# Shaping a helical minibinder against ribosomal protein bS6

The target was bS6, a protein of the small subunit of the bacterial ribosome. Its binding site consisted of a β-sheet face, with aromatic and aliphatic side chains among charged ones, and an adjoining loop.

Target sequence: MRRYETILIVRPNVGDDDIAAIVERLSAIITNDSGTVIRVDRWGLKKLAYLIKKENQGNYVYVDYAGQPAAVTELERILRIDDRVLKYMTVKQADDCDPVALLAEAAAKQSAATAEAVAPIDEDAEPTEEMETDSE

Starting minibinder, 78 residues: GAREIFRAILKEYRRARRDGASFRELVMLAVQMYIAIEDDPKYARIKRHLERPVRAASRGNADEMDRMLDAIERILNQ

Predicted starting complex, target first:
């Protein structure tokens, strides 16, 4: 499995539910080709340095995943034809990766970032909180 | 043109870096620079430079991103 990052810029007037549907569709393409979505971040609405399809703002969505080139080709095809998507960029991070290890690493970084951003730290906080884990 | 847009955003990136902008803000500027030049005839050379440094930038290694952007600027100026 190769490791990829895809950044997409979505039109400013596209609502949160529609962005979630785009992400869900990309995630399905990845998992249907035996890939793994490692992390999805919404970086939010930002001003663009230049106009893209007549928009001066865009919603940034970041997707970190493991997959094969065929999944990247298909997800980029869908992004290319979606009028709600202003632009996208995919970068290969590695030729080989361990998706299980990357999921564990992402969960640990998420917990550390949350603790750093929140003044009161939960003394009993577990590294698996806030991620899709099997904990109850 | 596209190269002038790239250079204008690069100036903004360098200012933001000096001013202590967050890693996320720097990556957003870098992405916009990359998109601005994606149709440039030298893109194949530029893409090769992007594959390693973007990973470093995603992990908060701004020095690596600076090196990537300097390399791209040199290619565009040739």
């Amino acid at each position: 499995m190769r490791r990829y990052e895809t950044i997409l810029i979505v039109r400013p007037n596209v609502g949160d539910d529609d962005i979630a549907a785009i992400v869900e569709r990309l995630s399905a393409i990845i998992t249907n080709d035996s890939g793994t979505v490692i992390r999805v971040d919404r970086w939010g609405l930002k001003k663009l340095a230049y106009l893209i399809k007549k928009e001066n703002q865009g919603n940034y969505v970041y997707v970190d995943y493991a997959g094969q080139p065929a999944a990247v080709t298909e997800l980029e095809r869908i992004l290319r034809i979606d009028d709600r998507v202003l632009k996208y960029m995919t970068v290969k991070q590695a030729d080989d990766c361990d998706p299980v290890a990357l999921l564990a690493e992402a969960a640990a970084k998420q917990s550390a970032a949350t603790a750093e951003a929140v003044a009161p730290i939960d003394e009993d906080a577990e590294p698996t909180e806030e991620m899709e884990t099997d904990s109850e | 043109g596209a190269r002038e847009i790239f250079r204008a955003i690069l100036k903004e990136y360098r200012r933001a870096r000096r001013d202590g902008a967050s890693f996320r803000e720097l990556v957003m500027l870098a992405v916009q620079m990359y998109i601005a030049i994606e149709d440039d005839p030298k893109y194949a050379r530029i893409k090769r430079h992007l594959e390693r440094p973007v990973r470093a930038a995603s992990r908060g290694n701004a020095d690596e991103m600076d090196r990537m952007l300097d390399a791209i600027e040199r290619i565009l100026n040739q």

All structures and outcomes here were predicted by a model, and experiments might show something different.

Binder helix 2 lay across the sheet, touching target W43, Y60, I7 and M89. Helix 1 met the loop at target A49 and Y50, while helix 3 reached target E5, V91 and Q93. Each trial mutated the best design so far, called the parent, and was compared with it. Residues below belong to the binder unless marked as the target's.

## Helices 2 and 3 on the sheet

Trial 1, V27P+Q32S+V54L, scored far below the parent. V27 had rested on target W43 and V54 on target M89 and V91, while Q32 had hydrogen-bonded to target Y60 and the backbone of target A49. The variant could not be placed reliably. Proline may have distorted helix 2, and serine may have been too short for glutamine's bonds, but these effects were not separated.

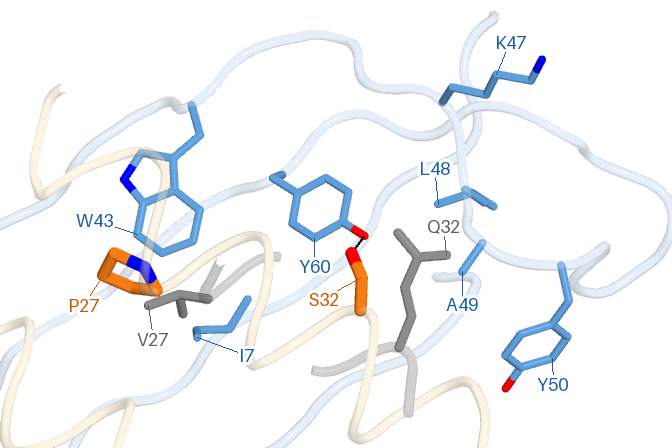
Q32S and V27P near target W43, A49 and Y60, with old side chains in gray, new ones in orange and target residues in blue. Only one of the repeated predictions is pictured each time, with dashes for its possible hydrogen bonds; the description keeps to bonds found in a majority of the models.

In trial 2, I5L+R55M was predicted to be neutral, and the parent was retained. Leucine kept isoleucine's contact with target Y50. R55 had leaned on target Q93, whereas M55 spread over target E5, I7, M89 and V91 and made a backbone hydrogen bond to target Q93. The binder shifted and V31 lost target I7, perhaps cancelling any gain.

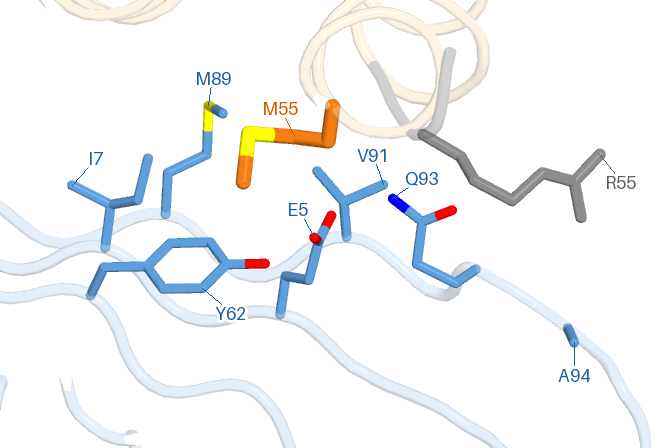
R55M among target E5, I7, M89, V91 and Q93.

Trial 3, E51Q, scored about level with the parent and was not kept. Both side chains at this helix 3 position only grazed target V91, suggesting that the charge mattered little. The binder moved and R24 gained a salt bridge to target D41, without a net benefit.

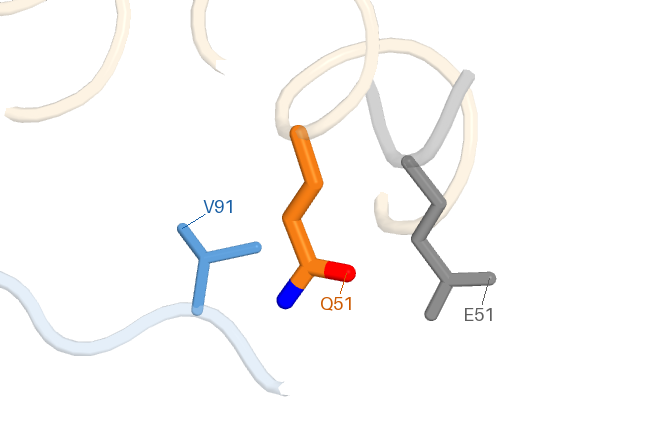
E51Q beside target V91, with the old binder laid onto the new pose.

## The target loop and its neighbors

I9L+E12D+A36K, in trial 4, was predicted to be deleterious. I9 had touched target A49, E12 had lacked a steady partner, and A36 had sat against target Y50, making a backbone hydrogen bond to it. No dependable binding arrangement emerged. A long lysine may have fitted poorly in alanine's place, although the helix 1 mutations could also have contributed.

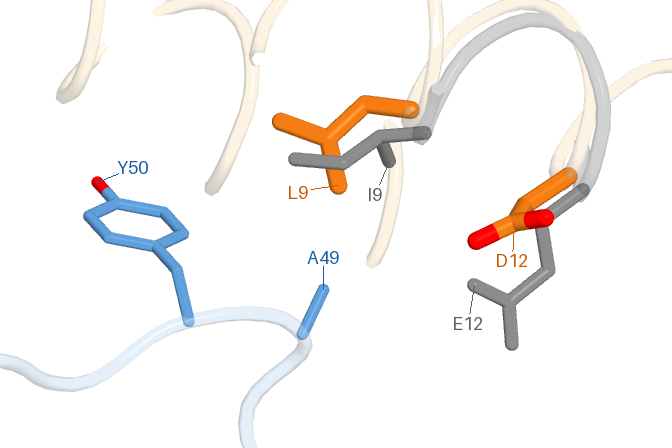
I9L and E12D near target A49 and Y50, with the variant laid onto the parent's pose.

Trial 5 combined I5A+I9K+I35T and scored far below the parent. These isoleucines had contacted target Y50, A49 and K87, respectively. The variant's placement was uncertain, but replacing all three with small, charged or polar residues plausibly removed too much nonpolar surface from helices 1 and 2.

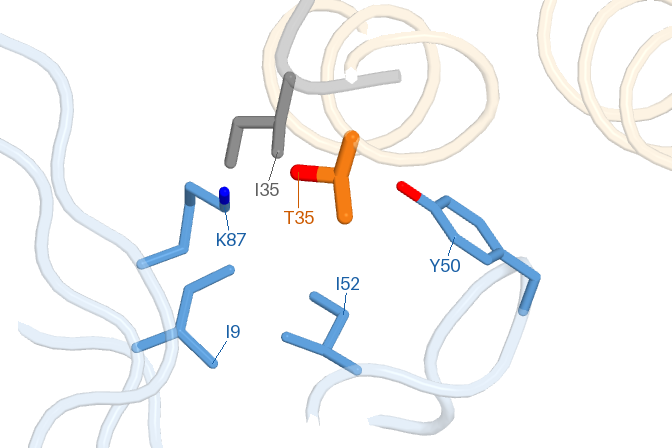
I35T near target I9, Y50, I52 and K87.

In trial 6, Q32V+E51W was predicted to be strongly deleterious. The modelled complex was again too uncertain to supply new contacts. Valine could not have reproduced glutamine's side-chain hydrogen bonds to target A49 and Y60, and tryptophan added considerable bulk near target V91. Either could have been responsible.

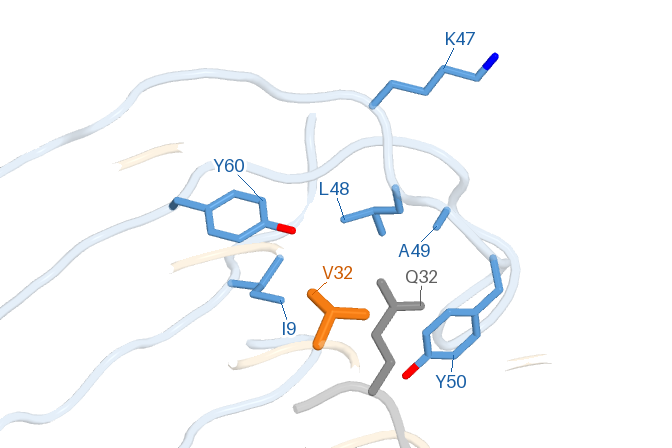
Q32V beside target L48, A49, Y50 and Y60.

Trial 7, I9V, scored far above the parent and replaced it. Isoleucine had touched target A49, while the smaller valine reached both target A49 and Y50. The binder shifted, giving Q32 packing and a backbone hydrogen bond with target Y50, and bringing V54 against target E5. Removing a single carbon apparently let helix 1 settle more snugly on the loop, showing how a smaller side chain can create contacts elsewhere.

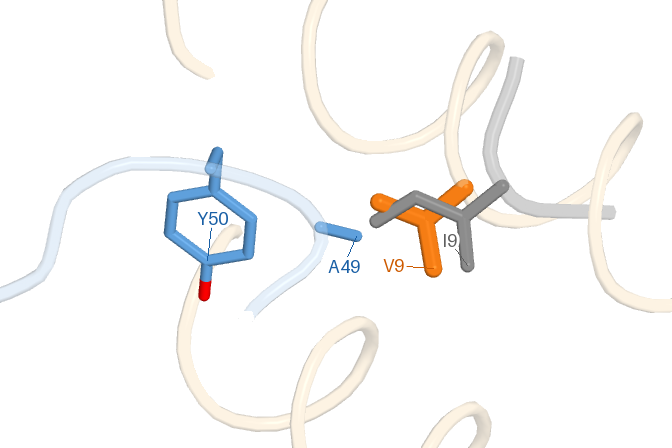
I9V beside target A49 and Y50, with the old binder laid onto the new pose.

V27T+M28I+Q32E, in trial 8, was predicted to be beneficial, and all three mutations were carried forward. T27 still touched target W43, and I28 kept methionine's contacts with target W43, K46 and Y60. E32 preserved the hydrogen bonds to target A49, Y50 and Y60, though it lost packing against target Y50.

Elsewhere, D39 gained a salt bridge to target K87, R59 hydrogen-bonded to target Q93, and V54 exchanged target E5 and I7 for target M89. Glutamate may have been a better hydrogen-bond acceptor, or isoleucine a more rigid filler, but no mutation could be credited alone.

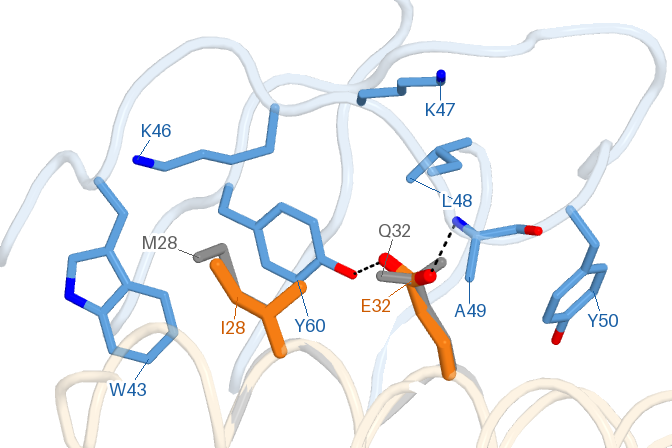
Q32E and M28I with target W43, K46, A49, Y50 and Y60.

## Around target M89 and the flanking helices

Trial 9, F23K+Y34W, scored far below the parent. Position 23 had no stable target contact before or after, and tryptophan lay on target M89 as tyrosine had. Neighboring I35 lost target I52, a small change for so large an effect. The bigger ring may have disturbed local packing, or losing phenylalanine may have weakened the binder's own fold.

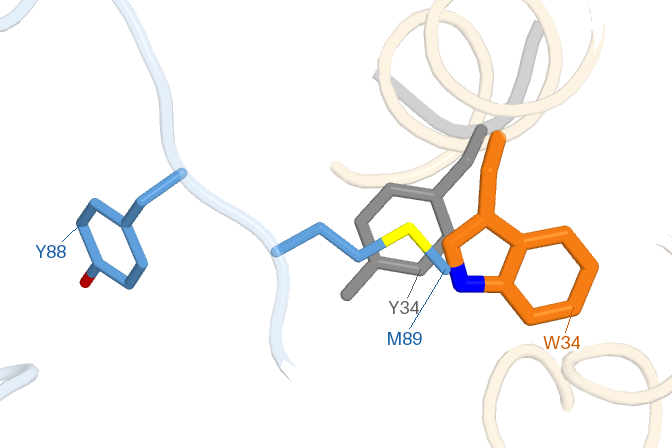
Y34W next to target Y88 and M89.

In trial 10, E12M+P53A scored above the parent and took its place. E12 had only brushed target A49, whereas methionine packed against it, extending the nonpolar face of helix 1. Position 53 remained without a steady partner, but removing proline may have stabilized helix 3. Either or both could have helped, despite the loss of the D39 salt bridge and of packing by E51 and R55 on target V91.

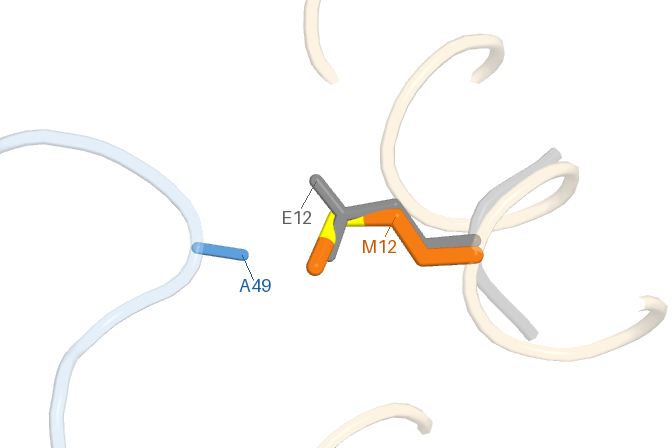
E12M beside target A49.

Trial 11, Y34A+S58V, was predicted to be strongly deleterious. Alanine still touched target M89, though with much less surface to offer than tyrosine. Valine exchanged serine's hydrogen bond to target E5 for packing on target Y62. V31 lost target I7 and R59 lost its bond to the target Q93 backbone, while R24 gained a salt bridge to target D41. The missing ring and the missing serine hydroxyl were both plausible causes.

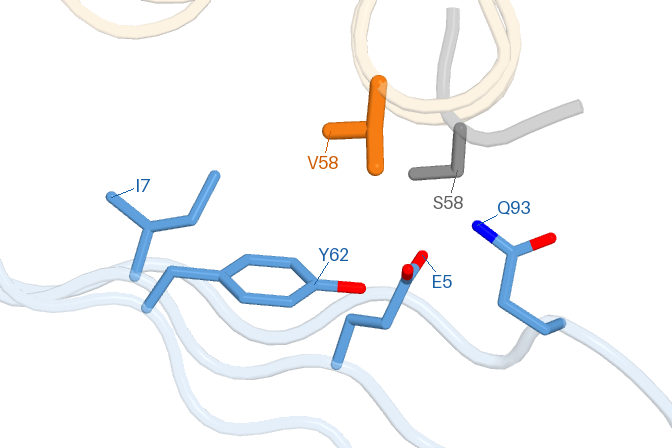
S58V among target E5, I7, Y62 and Q93.

With I5M+Y34I+R55H, trial 12 scored far below the parent. I5 had contacted target Y50 and Y34 target M89, while R55 had lain along target Q93 and hydrogen-bonded to the target K92 backbone. No trustworthy pose was obtained. Histidine may have lacked arginine's reach, but this was also another variant without tyrosine at position 34.

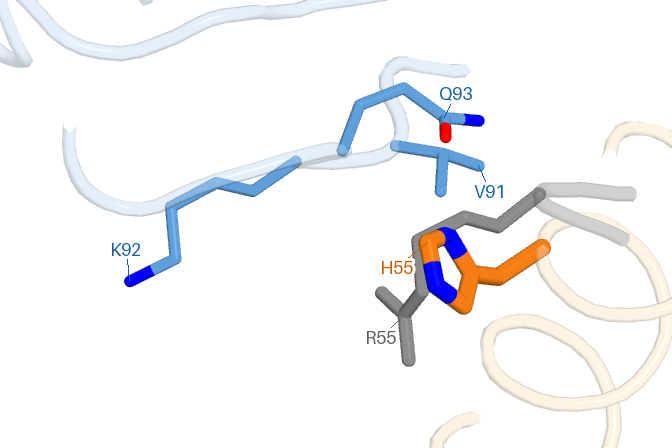
R55H near target V91, K92 and Q93.

## The center and rim of the site

E32F, in trial 13, was predicted to be strongly deleterious. Phenylalanine contacted target L48, A49, Y50 and I52 and kept the backbone hydrogen bond to target Y50. However, glutamate's bonds to target Y60 and the target A49 backbone disappeared, V9 lost target A49, and I35 lost target I52. This single mutation suggested that broader nonpolar contact was a poor substitute for a side chain that fitted the space and satisfied the target's polar groups.

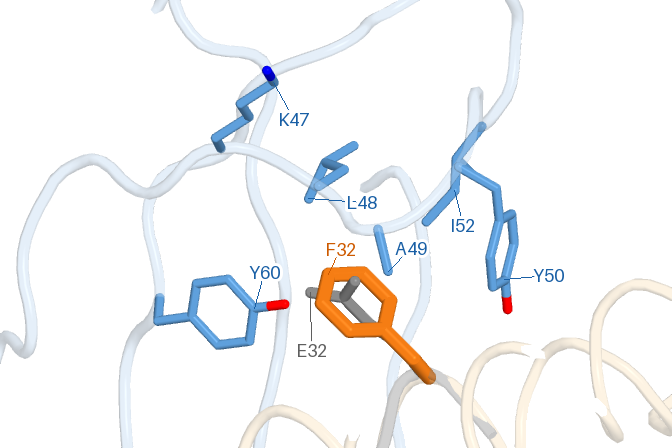
E32F among target L48, A49, Y50, I52 and Y60.

Trial 14, R59Q, was predicted to be neutral, so arginine stayed. It had hydrogen-bonded to the backbone of target Q93, a residue that glutamine scarcely reached. Meanwhile E51 gained contact with target V91. The peripheral bond was probably either worth little or easily offset.

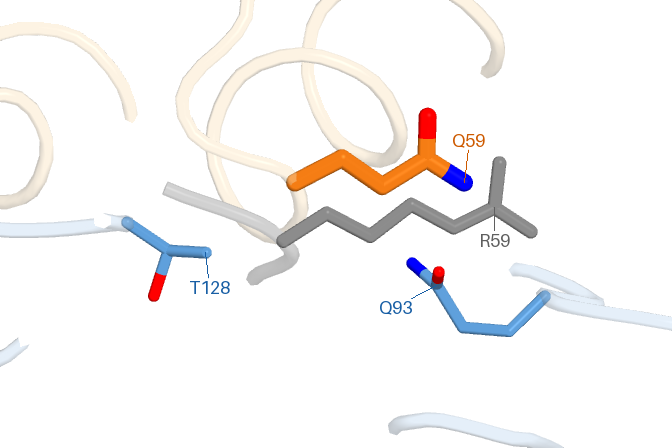
R59Q near target Q93 and T128.

In trial 15, I35L+S58R scored below the parent. Leucine kept isoleucine's contact with target K87 but lost target I52, and the binder shifted. Arginine lay against target E5 and Y62 without serine's hydrogen bond to the former, and its positive charge came close to target R39. Repulsion there, or the altered branching at position 35, could have explained the decline.

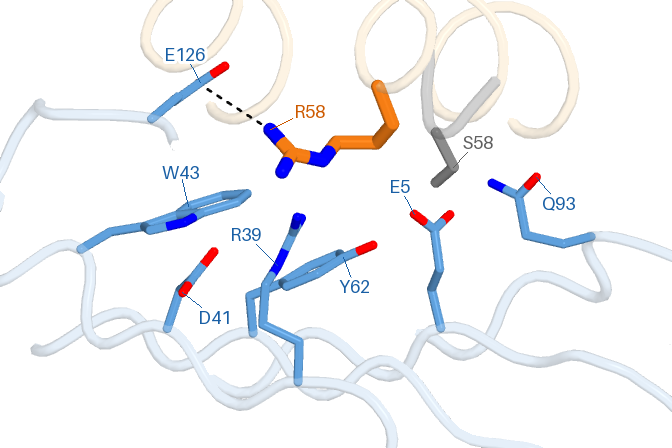
S58R with target E5, R39 and Y62.

Trial 16, I28N, scored far below the parent. Asparagine still touched target W43 and Y60 and added a hydrogen bond to target Y62, but lost target K46. T27 moved from target W43 to target Y62. New contacts from R24 to target D41 and from R55 to target V91 did not compensate. The aromatic rings and the lysine's hydrocarbon stem apparently favored a nonpolar partner such as methionine or isoleucine, since taking an amide out of water is costly.

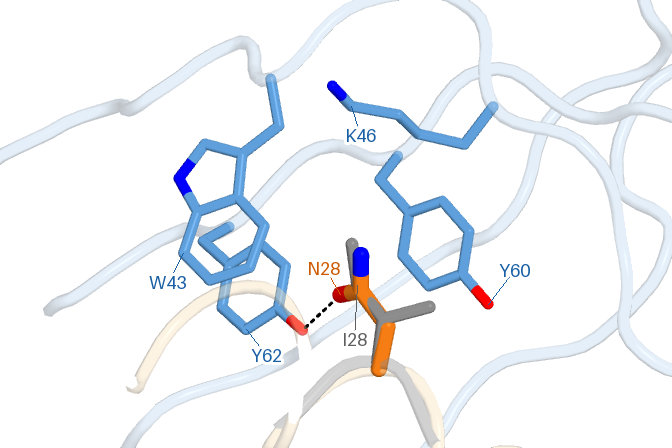
I28N among target W43, K46, Y60 and Y62.

T27S+E32K+I35L, in trial 17, was predicted to be strongly deleterious. The variant had no reliable placement, so its contacts could not be read. Lysine put a positive hydrogen-bond donor where glutamate had offered acceptors to target A49 and Y60, a likely mismatch. Serine and leucine may also have weakened packing on target W43 and I52, respectively.

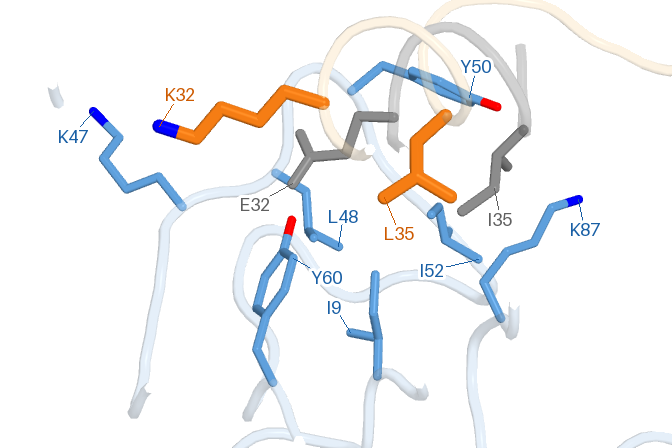
I35L and E32K near target L48, Y50, I52, Y60 and K87.

## The interface as a whole

The best design came from trial 10. It carried I9V+E12M+V27T+M28I+Q32E+P53A, scored far above the starting design and had a confidently predicted interface.

Final sequence: GAREIFRAVLKMYRRARRDGASFRELTILAVEMYIAIEDDPKYARIKRHLERAVRAASRGNADEMDRMLDAIERILNQ

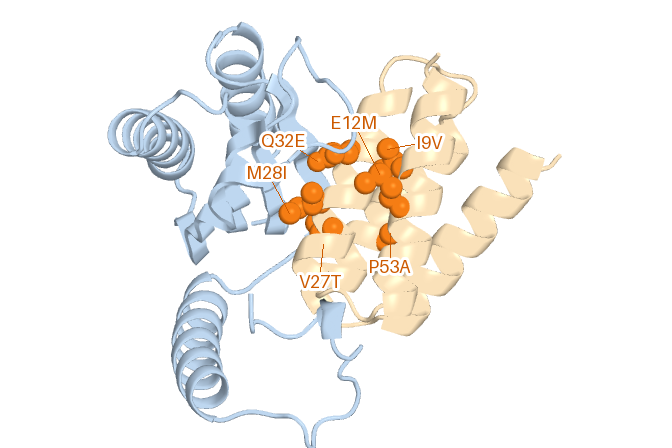
The final complex, with the target in pale blue, the binder in pale orange and side chains that differ from the start as orange spheres.

The predictions favored an interface built around helix 2. Position 28 called for a nonpolar side chain against target W43, K46 and Y60, and position 32 for an acceptor, glutamate or glutamine, reaching target Y60 and the target A49 backbone. On helix 1, a compact valine at position 9 suited target A49 and Y50. Single mutations supported each of these preferences.

Combined mutations gave more tentative support to methionine at 12 against target A49, tyrosine at 34 on target M89, isoleucine at 35 against target I52 and K87, alanine at 36 beside target Y50, and serine at 58 bonding to target E5. Positions 51 and 59 tolerated glutamine.

The predictions argued most clearly against a polar amide at 28 and a bulky nonpolar ring at 32. Less directly, they disfavored proline within the helices, stripping nonpolar residues from the face that met the loop, and positive charge at 32 or near target R39. Added contacts did not make up for losing the nonpolar fit at 28 or the hydrogen bonds at 32.